Interviewer: This site mixes exposed hydrophobic side chains, which need cover from water, with backbone groups that need hydrogen-bond partners. It belongs to a cytochrome P450 from Noctuoidea moths, and a 91-residue minibinder has to serve both needs.

The target: MIPTSNQLTFILLLLGAHPEEQEKVYEELLEILGTDRDVEKDDINKLVYTNAVIMESLRLFPSVPSLFRTVETDVKLKNYTMPAGSYCVIFPMAATHLDPTWGPEPDKFRPERWLHGDFRNSKEYAPFGLGKRACIGRTYAMISMKVTLSHFLRHYRVKADMSHLKLNFDFLLKPISGHDISIESRRK

The starting binder: MTLKEFVLKYGGMVPLAKSPETFRVIPKNGKTKLDFVREEIEILEEILEFYKERVKKAKERNARDEVIVQQVELALKIAEGNEKMLEEAAQ

Co-folded model of the target and the binder:
């Protein structure tokens, strides 16, 4: 199960703390959907910046911070091979921070990183897991979050301060305090 | 790609195994399965110390570093279990 309500909290925290990024999502939602039209199936793939925001939130706050996966193809290292079928645990939150391919500011909320090149195609980025098996859960969760955000963000503006955020790490990554979000109506 | 580069890329991707046979890493260049696990432990200890220092020195730290410390501690527990399993099998 993908805990989409928990991830929506992280998305709203990030957008509330980054109002310029929130407005980019709002502008996309108005362009594609208008002010009041319901989201339809053909709209989902057009919400490119909204998708980038969701992907960036999962990079910074993966909903399942420890993943148990079978390696699908041999991993060949200098002095070792980890053969296909090896069962492993992955720690995506540390990976997104330690891997230099994220560039010099891996802690920054930068949804635009997902609009270009290698990041969209990286098999190593696996907030839902590695490989094609994770795609089914990812697709459902992504659609659910896009629909919810499209309704909520067209009608409301959020504000948040993440400087006091505290998290719980058990099976799921959860906020426990410092996640207050202010909500105000937008003018239509 | 070195083991260190791999560990950094996957945030401590650690094999899970119940026995030496299910620890399926295939060494080469004179290495052993124990060498893999011991190298992994050394790398994870370096990562853990790096994040512990970030948490310790932070005035306004996001909670992500605190979770990452917990992640790396879990990875170390698993790797140390692998080490013990492989050491016992060598007797």
């Amino acid at each position: 199960m993908i805990p989409t309500s928990n991830q929506l909290t992280f998305i709203l925290l990030l957008l509330g703390a980054h109002p310029e990024e929130q407005e980019k999502v709002y502008e996309e939602l108005l362009e594609i959907l208008g002010t009041d039209r319901d989201v339809e199936k053909d709209d989902i793939n057009k919400l490119v910046y909204t998708n980038a925001v969701i992907m960036e939130s999962l990079r910074l706050f993966p909903s399942v911070p420890s993943l148990f996966r079978t390696v699908e193809t041999d991993v060949k290292l200098k002095n070792y091979t980890m053969p296909a079928g090896s069962y492993c645990v992955i720690f995506p939150m540390a990976a997104t921070h330690l891997d230099p391919t994220w560039g010099p500011e891996p802690d920054k909320f930068r949804p635009e990183r997902w609009l270009h090149g290698d990041f969209r195609n990286s098999k190593e980025y696996a907030p839902f897991g590695l490989g094609k098996r994770a795609c089914i859960g990812r697709t459902y969760a992504m659609i659910s979050m896009k629909v919810t955000l499209s309704h909520f963000l067209r009608h409301y503006r959020v504000k948040a301060d993440m400087s006091h955020l505290k998290l719980n790490f058990d099976f799921l990554l959860k906020p426990i305090s410092g996640h207050d979000i202010s909500i105000e109506s937008r003018r239509k | 790609m070195t083991l260190k580069e791999f560990v950094l890329k996957y945030g401590g991707m650690v094999p899970l195994a119940k026995s030496p046979e299910t620890f399926r890493v295939i060494p080469k260049n004179g290495k052993t399965k124990l060498d893999f696990v011991r190298e992994e432990i050394e790398i994870l200890e370096e990562i853990l110390e790096f994040y512990k220092e970030r948490v310790k020195k932070a005035k306004e730290r996001n909670a992500r570093d605190e979770v990452i410390v917990q992640q790396v501690e879990l990875a170390l527990k698993i790797a140390e279990g692998n080490e013990k399993m492989l050491e016992e099998a060598a007797q």

How do they meet?

Designer: Every structure and binding effect here is computed, not measured. The binder's strand pairs with target V89, a long loop follows target N79 to A84, and its third helix covers target F91, M93 and F169. Each round mutates the template, the best design so far.

Interviewer: What does Y to F at position 10, in the first helix, do?

Designer: It is predicted to impair binding. The ring stays against target E124 and reaches L130, and its backbone bonds to target A126, but binder L16 and I26 lose some packing. Removing the hydroxyl may shift how the binder sits.

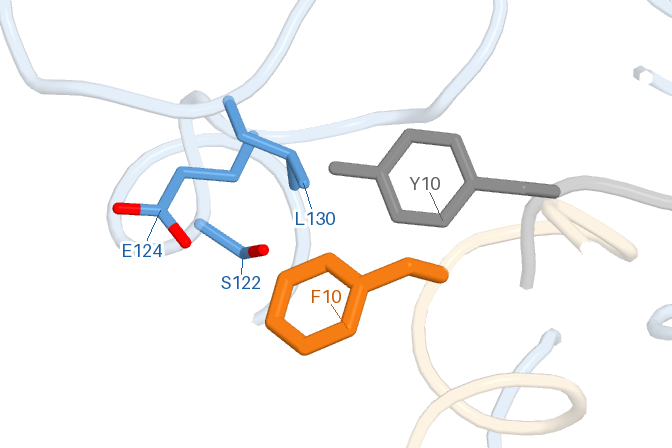
Y to F at position 10 near target S122, E124 and L130, with the old binder overlaid on the new pose, the old side chain gray, the new orange and target residues blue. Throughout, dashed lines are the polar contacts of just the one model drawn; the text counts only contacts that most of the models share.

Interviewer: And V to T at position 14, in the strand?

Designer: Predicted affinity is essentially unchanged, so valine stays. The hydrogen bond to target V89 persists, and since it uses only backbone atoms, a similarly shaped side chain probably serves equally well.

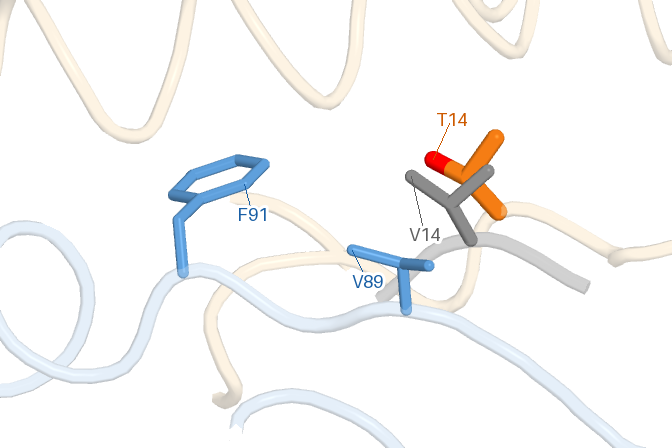
V to T at position 14, beside target V89 and F91.

Interviewer: What about I to M at position 26, in the loop, with E to R at position 39, in the second helix?

Designer: Predicted affinity falls sharply. Position 26 loses its backbone bond to target T81 and its contact with P83. Binder R39 still touches target Y80 but lacks glutamate's hydrogen bond to it. Either loss could loosen this region.

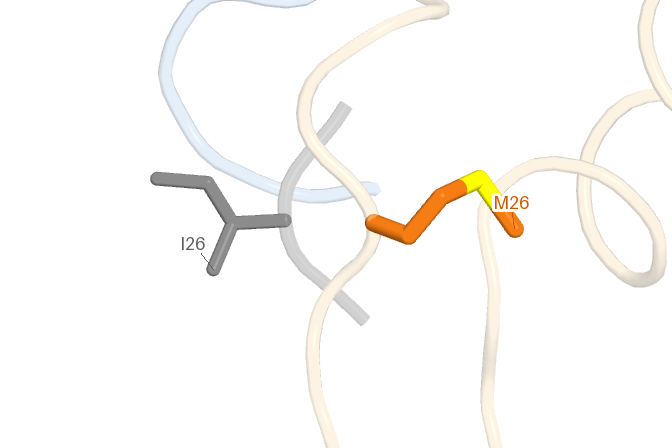
I to M at position 26, with the old binder overlaid on the new pose and no target residue near enough to draw.

Interviewer: How does L to P at position 16, just past the strand, fare?

Designer: It is computed to be about neutral and is not kept. Leucine touches target F68, Y87, C88 and V89 and bonds to the backbone of Y87. Proline, which has no amide hydrogen, holds no lasting contact, and binder V14 loses its backbone bond too. The contacts don't explain why this costs so little.

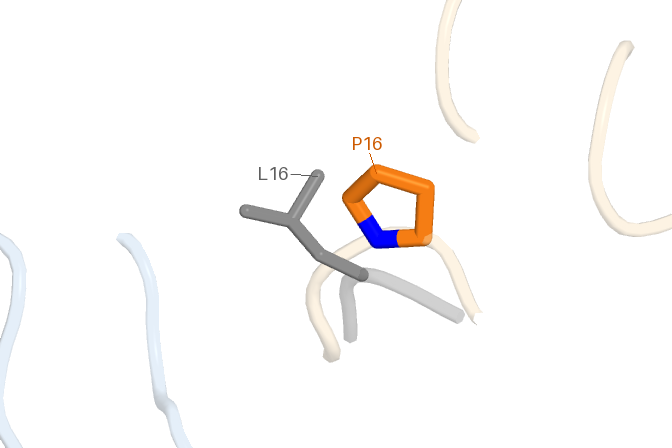
L to P at position 16, with the old binder overlaid on the new pose and no target residue within drawing range.

Interviewer: Suppose Y to F at position 10 comes with F to L at position 36, in the second helix?

Designer: That design is expected to be a weaker binder. Binder F10 now only grazes target E124 and the stretch around F91, while L36 retains the backbone hydrogen bond and packing with target Y80. The position 10 mutation is unfavorable alone, so leucine may not be to blame.

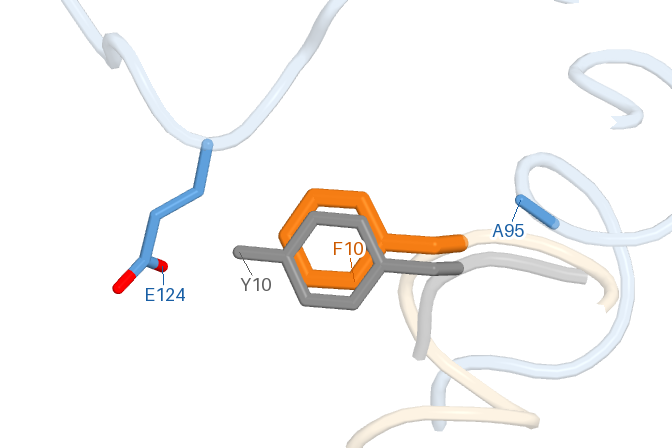
Y to F at position 10, near target A95 and E124.

Interviewer: What comes of K to L at position 31, in the loop?

Designer: Predicted binding holds level, and the template stays. Leucine lies against target N79 and Y80 as lysine does, suggesting that this contact needs no charge. Binder N29 loses its bond to target K78, at no evident net cost.

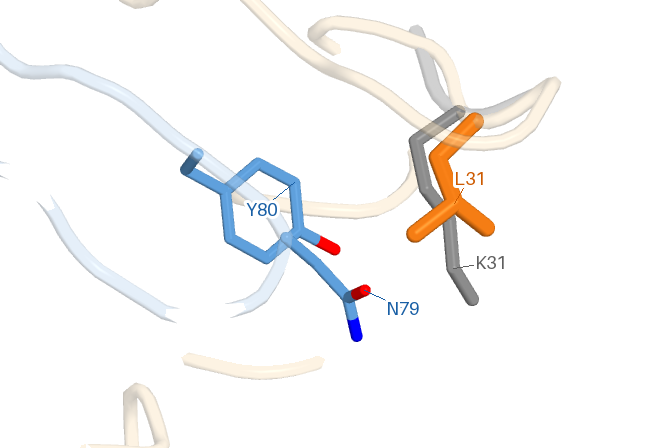
K to L at position 31, beside target N79 and Y80.

Interviewer: And V to L at position 72, in the third helix?

Designer: It is predicted to destabilize the complex. Valine has no persistent target contact, whereas leucine reaches target F91. Other contacts form too, but binder L16 loses packing with target Y87 and C88, and binder Y51 with target L98. The extra bulk may nudge the binder out of place.

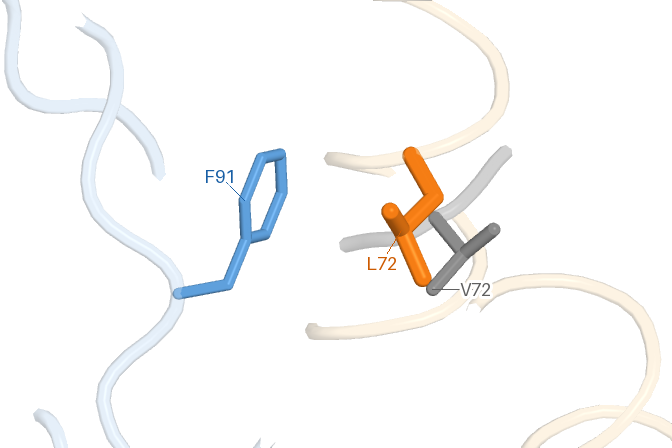
V to L at position 72, next to target F91.

Interviewer: What happens with L to F at position 16 plus I to H at position 47, in the second helix?

Designer: The pair is computed to be strongly unfavorable, and the binder cannot be placed reliably. In the template, L16 sits by target F68 and Y87, and I47 against target L98. A ring might crowd the former site, and polar histidine might suit the latter poorly, but the effects cannot be separated.

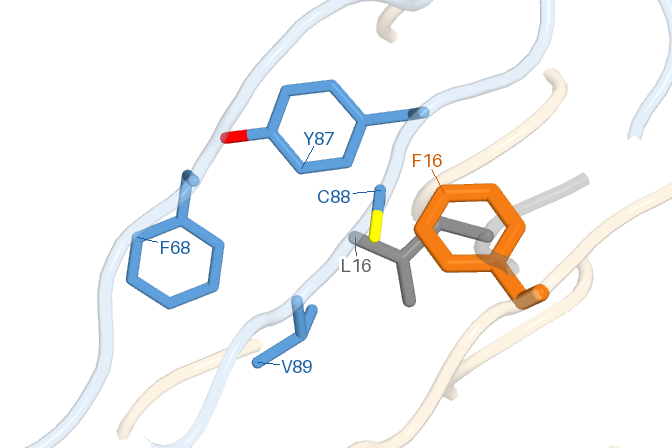
L to F at position 16, with target F68, Y87, C88 and V89.

Interviewer: How about F to H at position 36?

Designer: Predicted affinity falls. Histidine keeps both the backbone hydrogen bond and the packing with target Y80, so the contacts offer no clear cause. Perhaps a smaller, more polar ring covers that tyrosine less well.

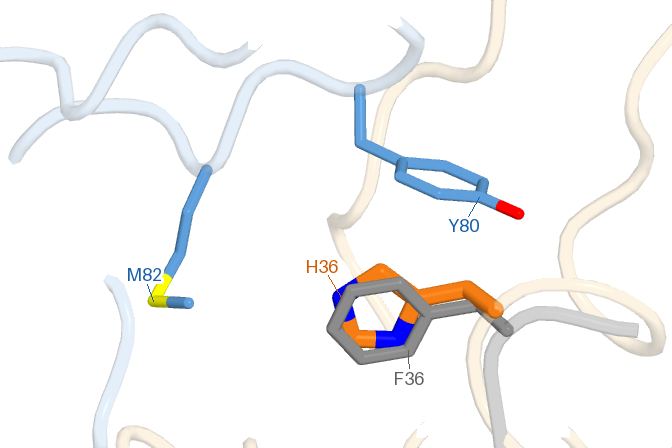
F to H at position 36, near target Y80 and M82.

Interviewer: And K to M at position 28, in the loop, with L to P at position 74, in the third helix?

Designer: Together they are predicted to impair binding severely, leaving no trustworthy bound structure. The template's K28 bonds to the backbone of target N79, and its L74 covers target F91. Proline disrupts helices and is the likelier culprit, though this round does not isolate it.

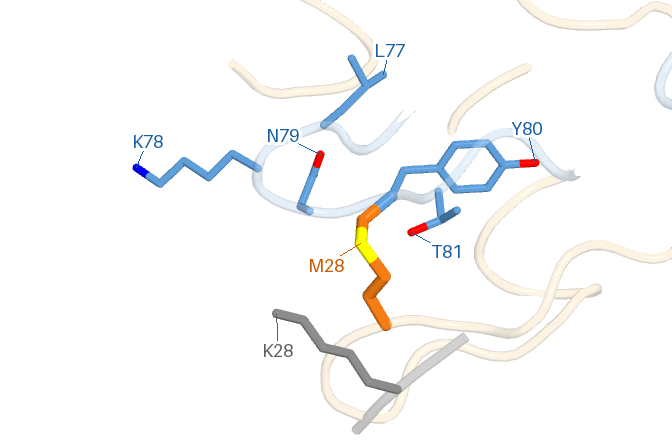
K to M at position 28, alongside target L77 through T81.

Interviewer: What of R to V at position 24, in the loop, with V to R at position 67, in the third helix?

Designer: This is expected to be a far weaker binder, and its placement is uncertain. In the template, R24 touches target P83 and bonds to the backbone of A84, while V67 nestles among target M93, L167, F169 and L173. Burying a charge there is plausibly costly, although losing binder R24 may also matter.

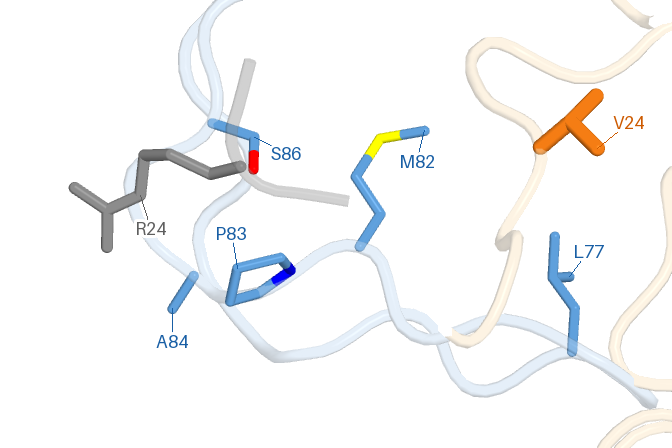
R to V at position 24, with the variant overlaid on the earlier pose near target M82, P83 and A84.

Interviewer: What follows from R to K at position 54 and A to G at position 63, in the second and third helices?

Designer: Predicted affinity hardly moves, and neither is retained. Lysine preserves the salt bridge to target D107, so either positive side chain seems adequate. Glycine only brushes target L167, where alanine rests, while binder N62 picks up target L165.

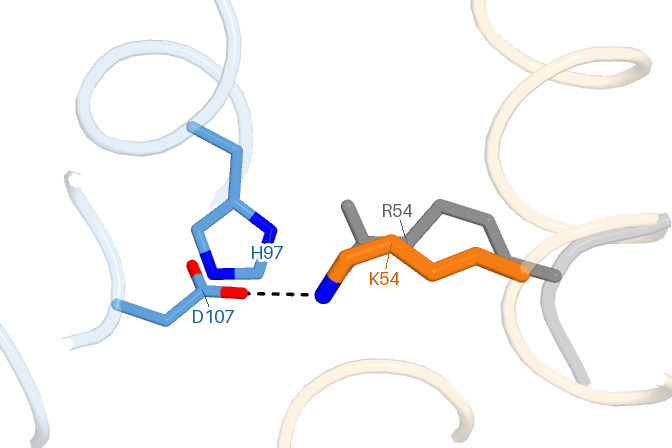
R to K at position 54, near target H97 and D107.

Interviewer: And F to L at position 6, in the first helix?

Designer: It is predicted to improve binding, and this design becomes the template. Leucine keeps the contacts with target V75 and L77, while binder Y10 gains packing with target I90 and a backbone bond to F91. A smaller hydrophobic side chain may let the helix settle more comfortably.

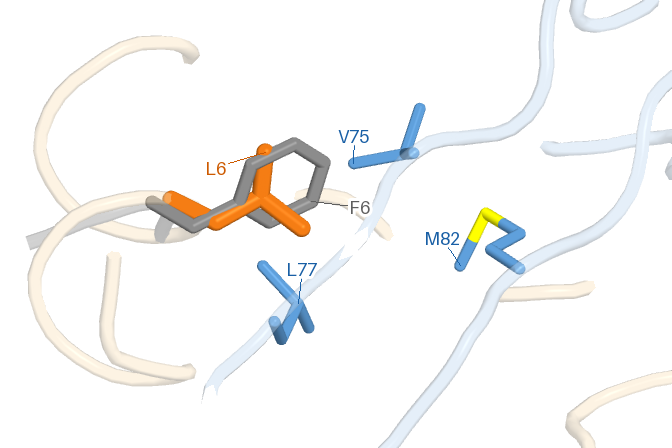
F to L at position 6, beside target V75, L77 and M82.

Interviewer: On that template, what does K to R at position 28 do?

Designer: Computed binding is about the same, so lysine remains. Arginine keeps the interactions with target N79 and adds hydrogen bonds to the backbone of target L77 and K78. Losses elsewhere, including binder Y10's bond to target F91, may offset them.

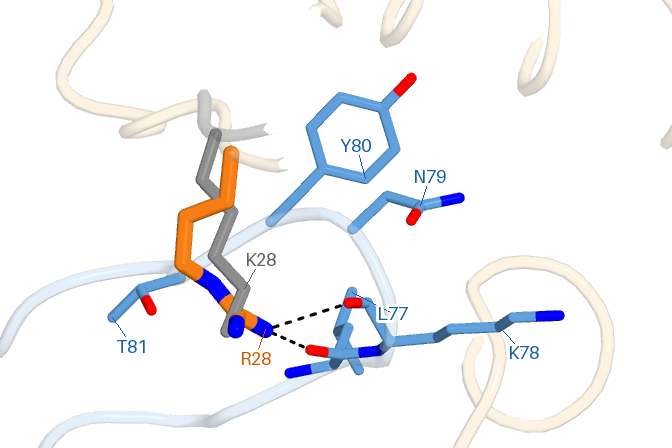
K to R at position 28, alongside target L77 through T81.

Interviewer: How about G to A at position 12, in the strand, with Q to M at position 71, in the third helix?

Designer: The pair is predicted to stabilize the complex, and both are kept. Alanine rests against target F91, which glycine only skims. Methionine gives up glutamine's hydrogen bonds to target P65 and S66, still touches P65, F91 and F169, and adds M93. Binder L74 also reaches target F169, though binder Y10 loses its bond to target F91. Better hydrophobic cover seems to outweigh the lost bonds, but neither mutation can be credited alone.

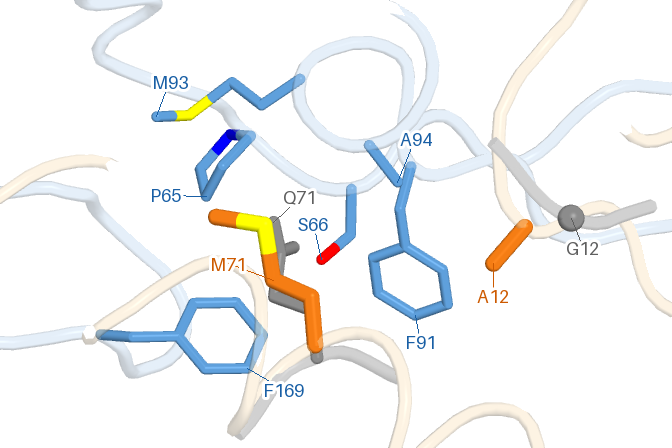
Q to M at position 71 and G to A at position 12, among target P65, S66, F91, M93, A94 and F169.

Interviewer: Which design comes out best overall?

Designer: The one combining F to L at position 6, G to A at position 12 and Q to M at position 71. It is expected to be a much stronger binder than the start, and its interface is modelled with confidence.

Its sequence: MTLKELVLKYGAMVPLAKSPETFRVIPKNGKTKLDFVREEIEILEEILEFYKERVKKAKERNARDEVIVQMVELALKIAEGNEKMLEEAAQ

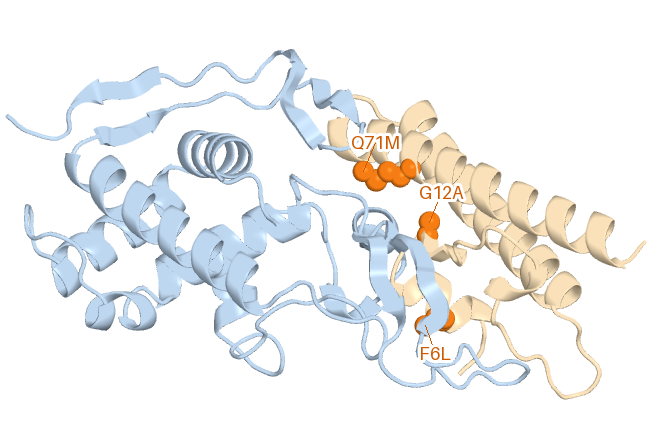
The final complex, with the target pale blue, the binder pale orange and side chains that differ from the start as orange spheres.

Interviewer: So what does this target want from a binder?

Designer: The predictions favor nonpolar cover over target F91, M93 and F169, supplied by binder A12, V67, M71 and L74, and leucine at position 6 against target V75 and L77. They favor tyrosine at position 10 and, around target Y80, a backbone-bonded loop including binder I26, supported by F36 and E39. Either arginine or lysine at position 54 can pair with target D107, and binder positions 14, 16, 28 and 31 each tolerate a substitution.

They disfavor extra bulk at position 72 and histidine at 36. Less certainly, because these mutations come in pairs, they argue against charge at 67, a polar residue at 47 and proline within the third helix. Added contacts do not reliably raise predicted affinity, so each should be weighed against what shifts elsewhere in the interface.